User: The target is an EthD domain-containing protein from Mesorhizobium, and the binder is a 79-residue minibinder.

Target sequence: MARLVALYKTPKDVVAFDRYYVSTHIPLAKAIPGLRKYEISDGGVHSPGGASGYHLVATLYFDSVADIQAALASPEGRATAADLGNFADGGVELMLFETREV

Starting binder: SRPPRYIILVTVEKLPPGDPRESVYRLRLVARDGGDVVDLEKIVVVPASPSSKQTWAVLWDEFLKMLSEAERRLEEARQ

Folding the sequences together gives this model.
């Protein structure tokens, strides 16, 4: 199992971010091949030390890191990435990793 | 044996441009596979544009190249 995690830094306009993300970005991302599950943070993104610097965390589930890489290179993955310019003005960080159950 | 575990962090940082007709970005990719680490950086200069969508398309192509290179280096390190 693997995860693609997108950490969105605080944007200039959080209301505009949320509206665009839900109405436009999520539908584009759902078309990505190999996507098994798609979750986003519900409410604020918190840190024990104070402000986290992040507005929204998305977790996309795949069978493997190889499947994530293929998804990112696909036409659908590239369209989703290009769409980041329409709302993610605070920046975004991506993490890809394999998981195991413990 | 267990498959290797990957942890990949990608960051995109906008830098101050020397030329106001351009936008400058630093792409950084750090990949780990066990004890092996690949740390890549690329400075990408694009024409300043009212549309960030075109900029992100360019940045994404460069990121995918960096991801392929990191995978190649991790594979070499495993041999």
């Amino acid at each position: 199992m693997a995860r693609l995690v997108a950490l969105y830094k605080t944007p200039k306009d959080v209301v505009a971010f949320d509206r665009y993300y839900v109405s436009t970005h999520i539908p584009l991302a759902k078309a990505i091949p190999g996507l098994r599950k798609y979750e986003i943070s519900d409410g604020g993104v918190h840190s024990p030390g104070g402000a986290s610097g992040y507005h929204l965390v998305a977790t996309l589930y795949f069978d493997s890191v190889a499947d994530i890489q293929a998804a990112l290179a696909s036409p659908e993955g590239r369209a989703t990435a290009a769409d980041l310019g329409n709302f993610a003005d605070g920046g975004v960080e991506l993490m890809l990793f394999e998981t195991r159950e413990v | 044996s267990r498959p290797p575990r990957y942890i990949i962090l990608v960051t995109v940082e906008k830098l101050p441009p020397g030329d106001p007709r351009e936008s400058v970005y630093r792409l950084r990719l750090v990949a780990r596979d066990g004890g092996d680490v690949v740390d890549l950086e690329k400075i990408v200069v694009v024409p300043a544009s009212p549309s960030s969508k075109q900029t992100w398309a360019v940045l994404w192509d460069e990121f995918l190249k960096m991801l392929s290179e990191a995978e190649r280096r991790l594979e070499e390190a495993r041999q």

Where do they meet?

Reply: The site spans a target strand, V92 to E98, and a helical surface between V65 and N86. The binder's first strand pairs with that strand, while its helix lies against the helical surface. All structures and binding outcomes here come from evaluating computed models, not from measurement. Each variant is compared with the reference, the best design so far.

User: Does the I8→V variant hold onto the target as well as the starting design?

Reply: Yes, it is predicted to hold about as well. In the binder's first strand, I8 rests against target L96 and shares a backbone hydrogen bond with it. The shorter valine only grazes target L94 and L96, so the contacts do not explain the tie. A tie leaves the reference unchanged.

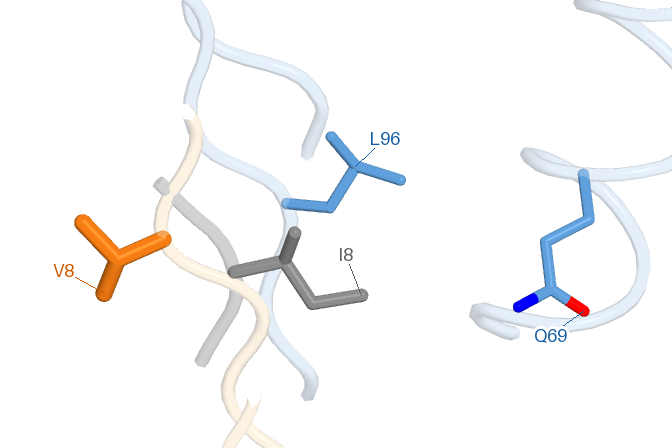
I8→V near target Q69 and L96, with the old side chain gray, the new one orange and target residues blue. The close-ups each come from a single predicted structure, whose polar contacts are dashed; the text counts only contacts that most of the models share.

User: Does L67→N improve the fit at the interface?

Reply: No, predicted binding worsens. Helix residue L67 lies against target Q69. Asparagine keeps that contact and adds a hydrogen bond, but binder Y6 loses target V65, and I8 loses target L96, whose backbone bond passes to binder I7. The polar substitution may unsettle the neighboring packing.

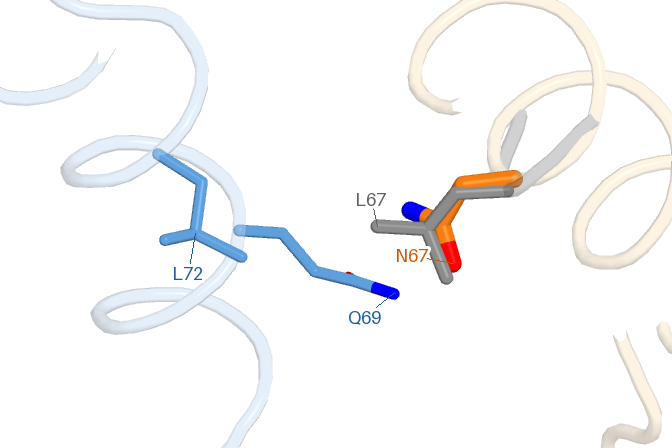
L67→N beside target Q69 and L72.

User: How does W60→L stack up against the reference?

Reply: It falls behind in predicted binding. From the helix, W60 contacts target L72, R78, A81 and L94 and hydrogen-bonds to the L72 backbone. Leucine, smaller and lacking the ring NH, keeps only R78 and A81. A new contact between binder F63 and target L96 apparently cannot compensate.

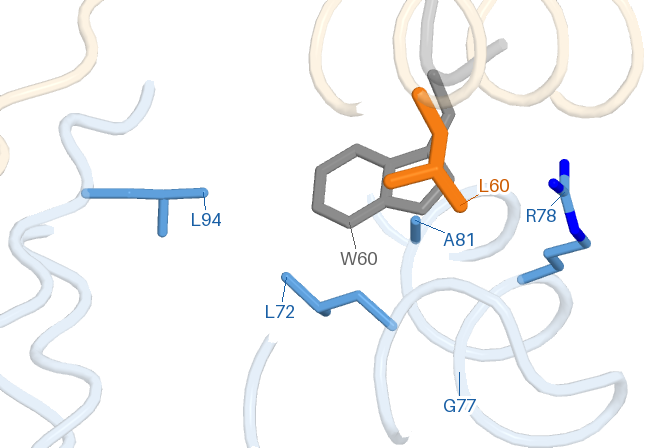
W60→L among target L72, G77, R78, A81 and L94.

User: Is L64→M predicted to bind more strongly?

Reply: No, it is predicted to bind more weakly. Both side chains reach from the helix to target L72 and A73, so the contacts leave this unexplained. The more flexible methionine may cost more to hold in place.

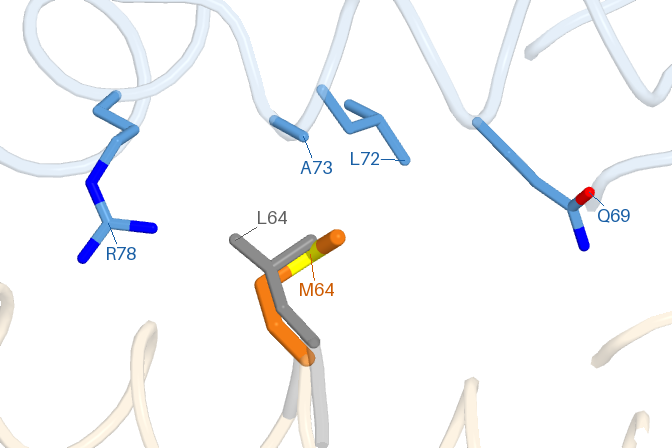
L64→M with target Q69, L72, A73 and R78.

User: After L9→Y, does binding go down?

Reply: No, computed binding stays level. Leucine and tyrosine at this first-strand position both lean on target M95, and the larger ring finds no new partner.

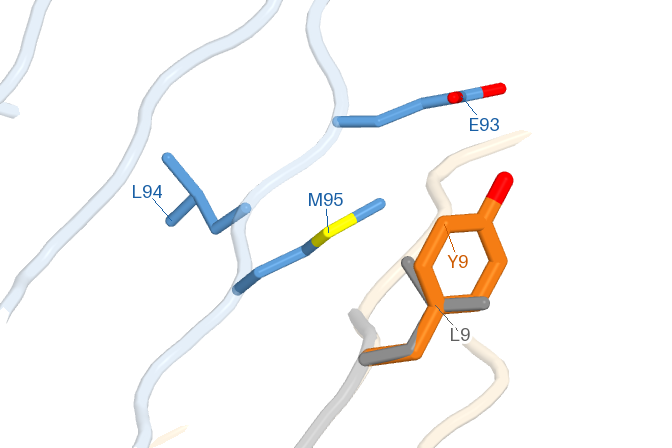
L9→Y beside target E93, L94 and M95.

User: Does W60→K cost anything in binding?

Reply: Yes, the predicted loss is large. The variant cannot be placed reliably on the target, so its contacts are unknown. A flexible, charged lysine probably suits the largely nonpolar space around target L72, A81 and L94 even less than leucine does.

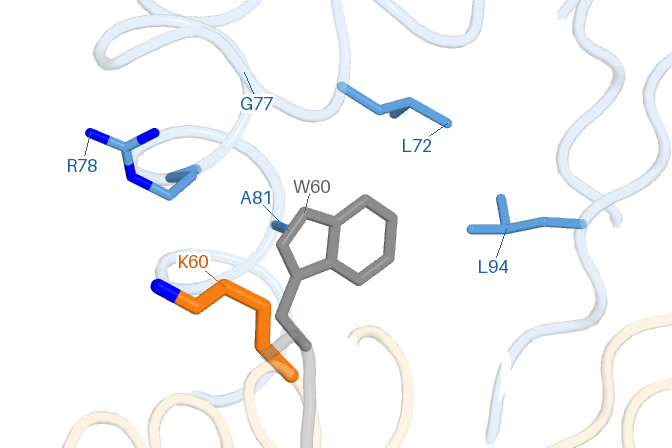
W60→K with target L72, G77, R78, A81 and L94.

User: Does V45→A hold onto the target as well as before?

Reply: Yes, just as well in the predictions. Neither residue at this third-strand position makes lasting contact with the target. Binder R5 picks up a contact with target E98, without evident benefit.

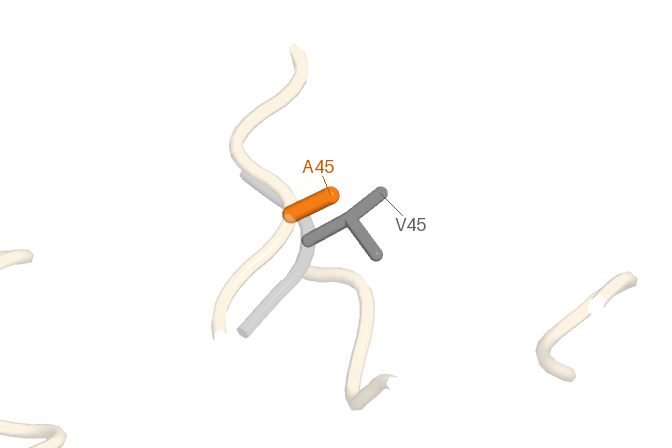
V45→A, with no target residue near enough to draw.

User: Does Y6→K/K53→A make the interface more complementary?

Reply: No, modelled binding worsens. At loop position 6, lysine keeps tyrosine's contact with target V65 and its backbone bond to E98. In the helix, K53 rests on target A82, whereas alanine only brushes A82 and N86. Binder I7 gains target F97, and binder T11 loses target E93. Neither substitution can be blamed separately.

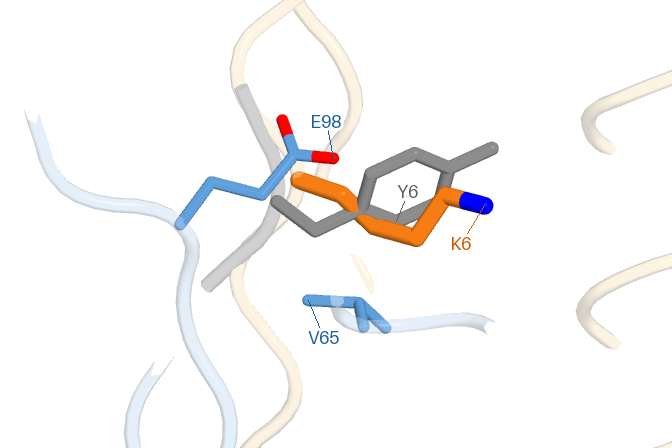
Y6→K beside target V65 and E98.

User: Where does E71→N stand against the reference?

Reply: Roughly level in predicted binding. Helix residue E71 hardly reaches target Q69, while asparagine hydrogen-bonds to it. That bond may merely replace one with water. The starting design remains the reference.

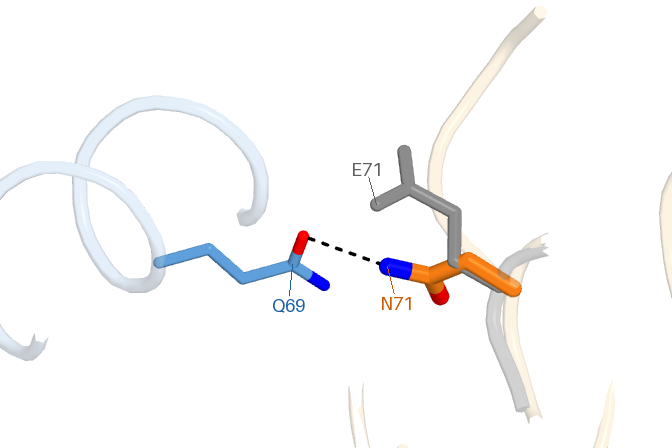
E71→N beside target Q69.

User: Is V10→F expected to bind more strongly?

Reply: Yes, it is predicted to bind more strongly, and it becomes the reference. This first-strand position keeps its backbone hydrogen bond with target L94, and the ring now also presses against that leucine. It probably covers nonpolar surface that valine is too short to reach.

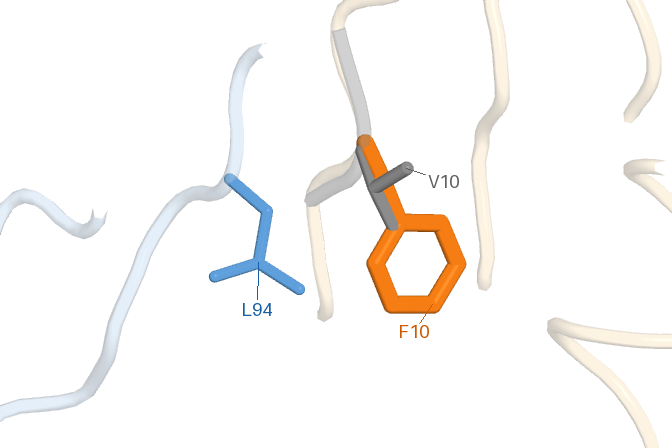
V10→F beside target L94.

User: With P4→Y, does binding drop?

Reply: No, it is predicted to stay level. Loop residue P4 only skims target E98, and tyrosine finds no stable partner, so its extra surface seems to go unused. Proline stays.

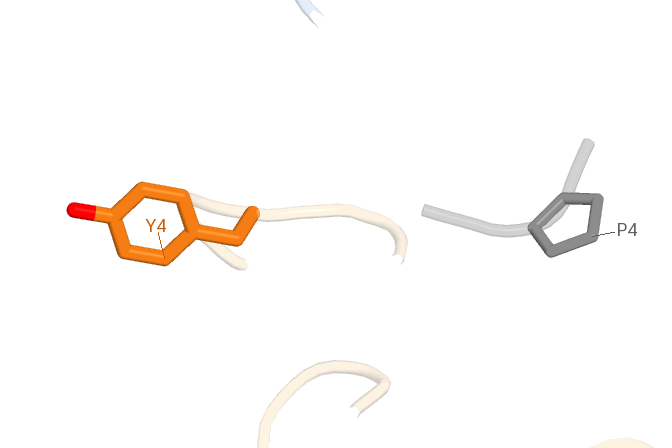
P4→Y, with the old binder laid onto the new pose and no target residue near enough to draw.

User: Does L67→N cost anything now that the reference carries F10?

Reply: Yes, predicted binding falls again. Leucine sits against target Q69, but this time asparagine scarcely reaches it, while binder S52 gains a hydrogen bond to the target G85 backbone. Asparagine loses with or without its bond to Q69, suggesting that leucine's nonpolar bulk or stronger helix preference matters more.

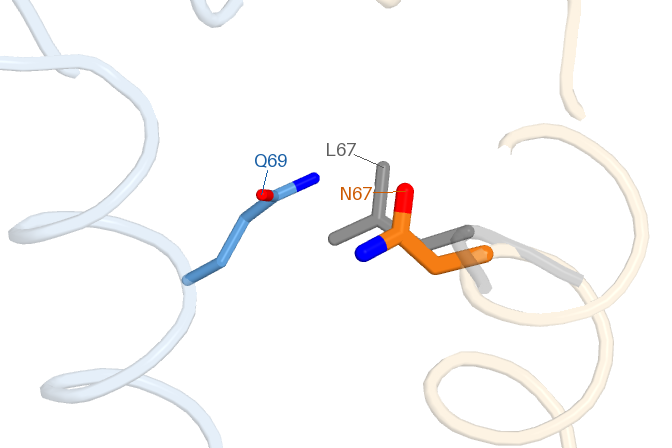
L67→N beside target Q69.

User: Does S52→G hold on as well as the reference?

Reply: Yes, and it is predicted to hold even better, so G52 is carried forward. In the helix, serine sits against target G85, whereas glycine only lightly meets A82 and G85. No added contact explains the gain, though removing the side chain may relieve crowding.

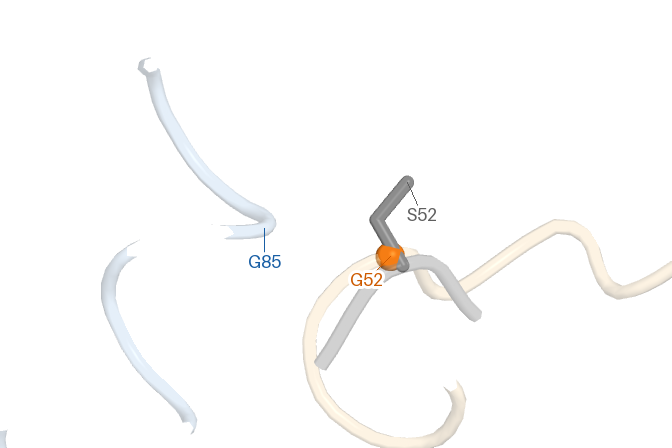
S52→G beside target G85.

User: Does E71→L improve the fit?

Reply: Yes, computed binding improves, and L71 joins the reference. Glutamate only grazes target Q69, while leucine settles against both V65 and Q69. Elsewhere, binder S68 hydrogen-bonds to Q69 and binder F63 reaches target L94, although binder R5 approaches the similarly charged target R100. Given the earlier tie with asparagine, nonpolar contact probably matters more here than simply removing the charge.

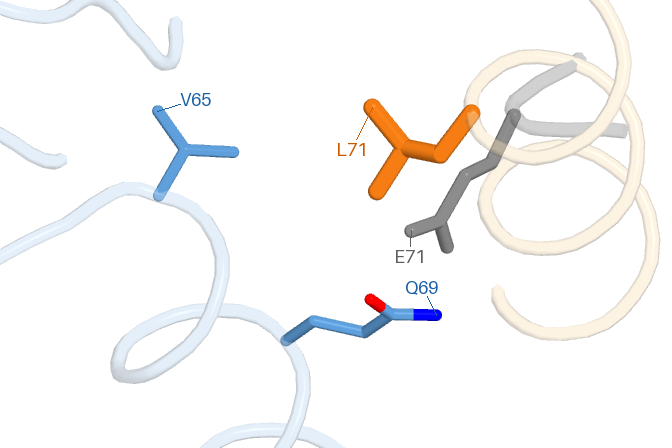
E71→L with target V65 and Q69.

User: How does I7→A/D61→E compare with the reference?

Reply: It comes out ahead in predicted binding, and both substitutions are kept. At strand position 7, either residue only brushes target L96 and F97. At helix position 61, either acid forms a salt bridge with target R78. Binder L9 and F63 lose their packing with target M95 and L94, respectively, so the contacts do not explain the gain. Glutamate generally suits helices better than aspartate, but neither substitution can be credited alone.

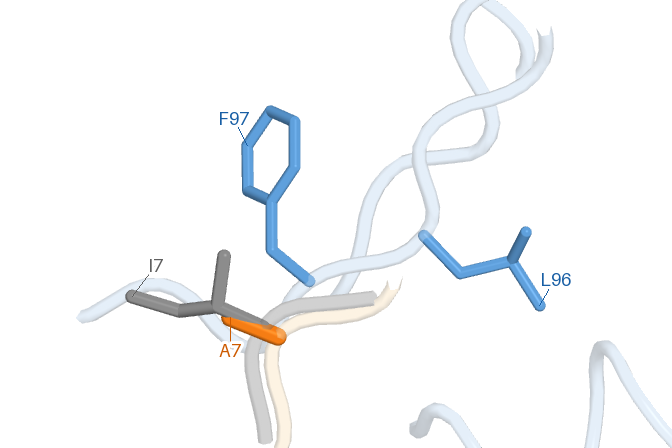
I7→A beside target L96 and F97.

User: Is F63→W predicted to bind more tightly?

Reply: No, the prediction is weaker binding. Helix residue F63 rests on target L72. Tryptophan meets target L94 instead, and binder L64 gains target R78. The bulkier ring may fit poorly against L72, so phenylalanine stays.

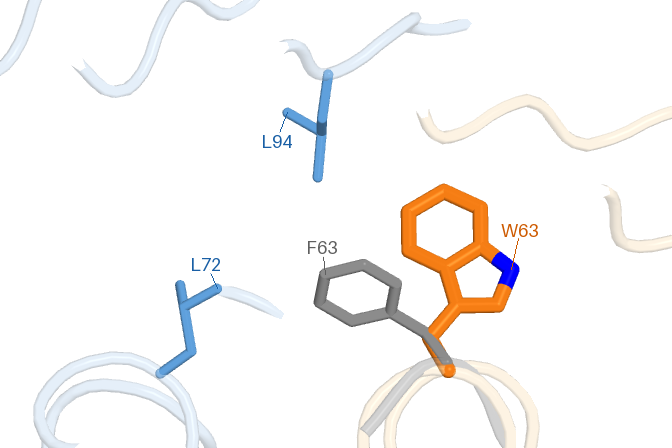
F63→W with target L72 and L94.

User: After L9→F, does binding fall?

Reply: No, modelled binding stays level. In this reference, L9 only skims target L94 and M95, while phenylalanine lies against E93 and M95. As with tyrosine, a ring brings no clear advantage, and leucine stays.

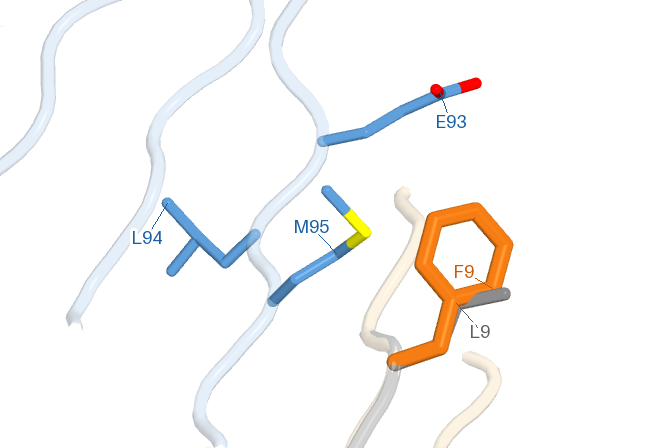
L9→F beside target E93, L94 and M95.

User: Which design ranks best overall?

Reply: The one carrying I7→A/V10→F/S52→G/D61→E/E71→L. Its predicted binding is far better than that of the starting design, and its interface is modelled with confidence.

Final binder: SRPPRYAILFTVEKLPPGDPRESVYRLRLVARDGGDVVDLEKIVVVPASPSGKQTWAVLWEEFLKMLSEALRRLEEARQ

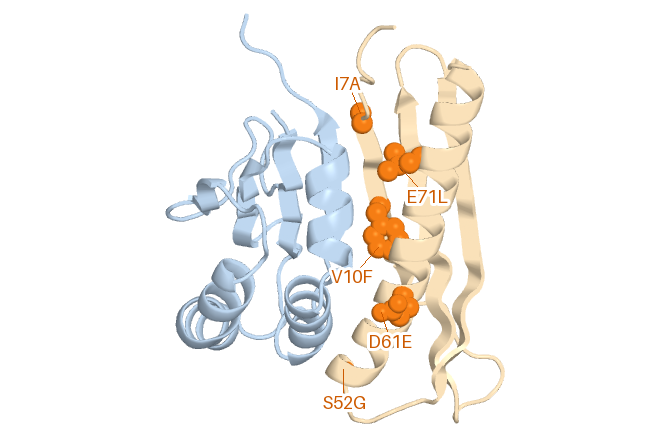
The final complex, with the target pale blue, the binder pale orange and side chains that differ from the start as orange spheres.

User: What does this target want from a binder?

Reply: The predictions favor backbone pairing supported by nonpolar packing. Binder Y6, I8 and F10 hydrogen-bond to the backbone of target E98, L96 and L94, respectively, with phenylalanine preferred over valine at position 10. On the binder's helix, W60 bridges the target's helical surface and strand, and W56, which is never varied, covers target A82, L84, G85 and V92.

Around these, the predictions favor phenylalanine at binder position 63, leucines at 64, 67 and 71, and glycine at 52, facing target G85. An acid at binder position 61 pairs with target R78, and binder S68 hydrogen-bonds to target Q69. Binder positions 4, 8, 9 and 45 tolerate the substitutions tried.

The predictions argue against replacing binder W60 with leucine or, above all, lysine. They also disfavor tryptophan at 63, methionine at 64, the Y6→K/K53→A pair, and asparagine at 67, even when it adds a hydrogen bond.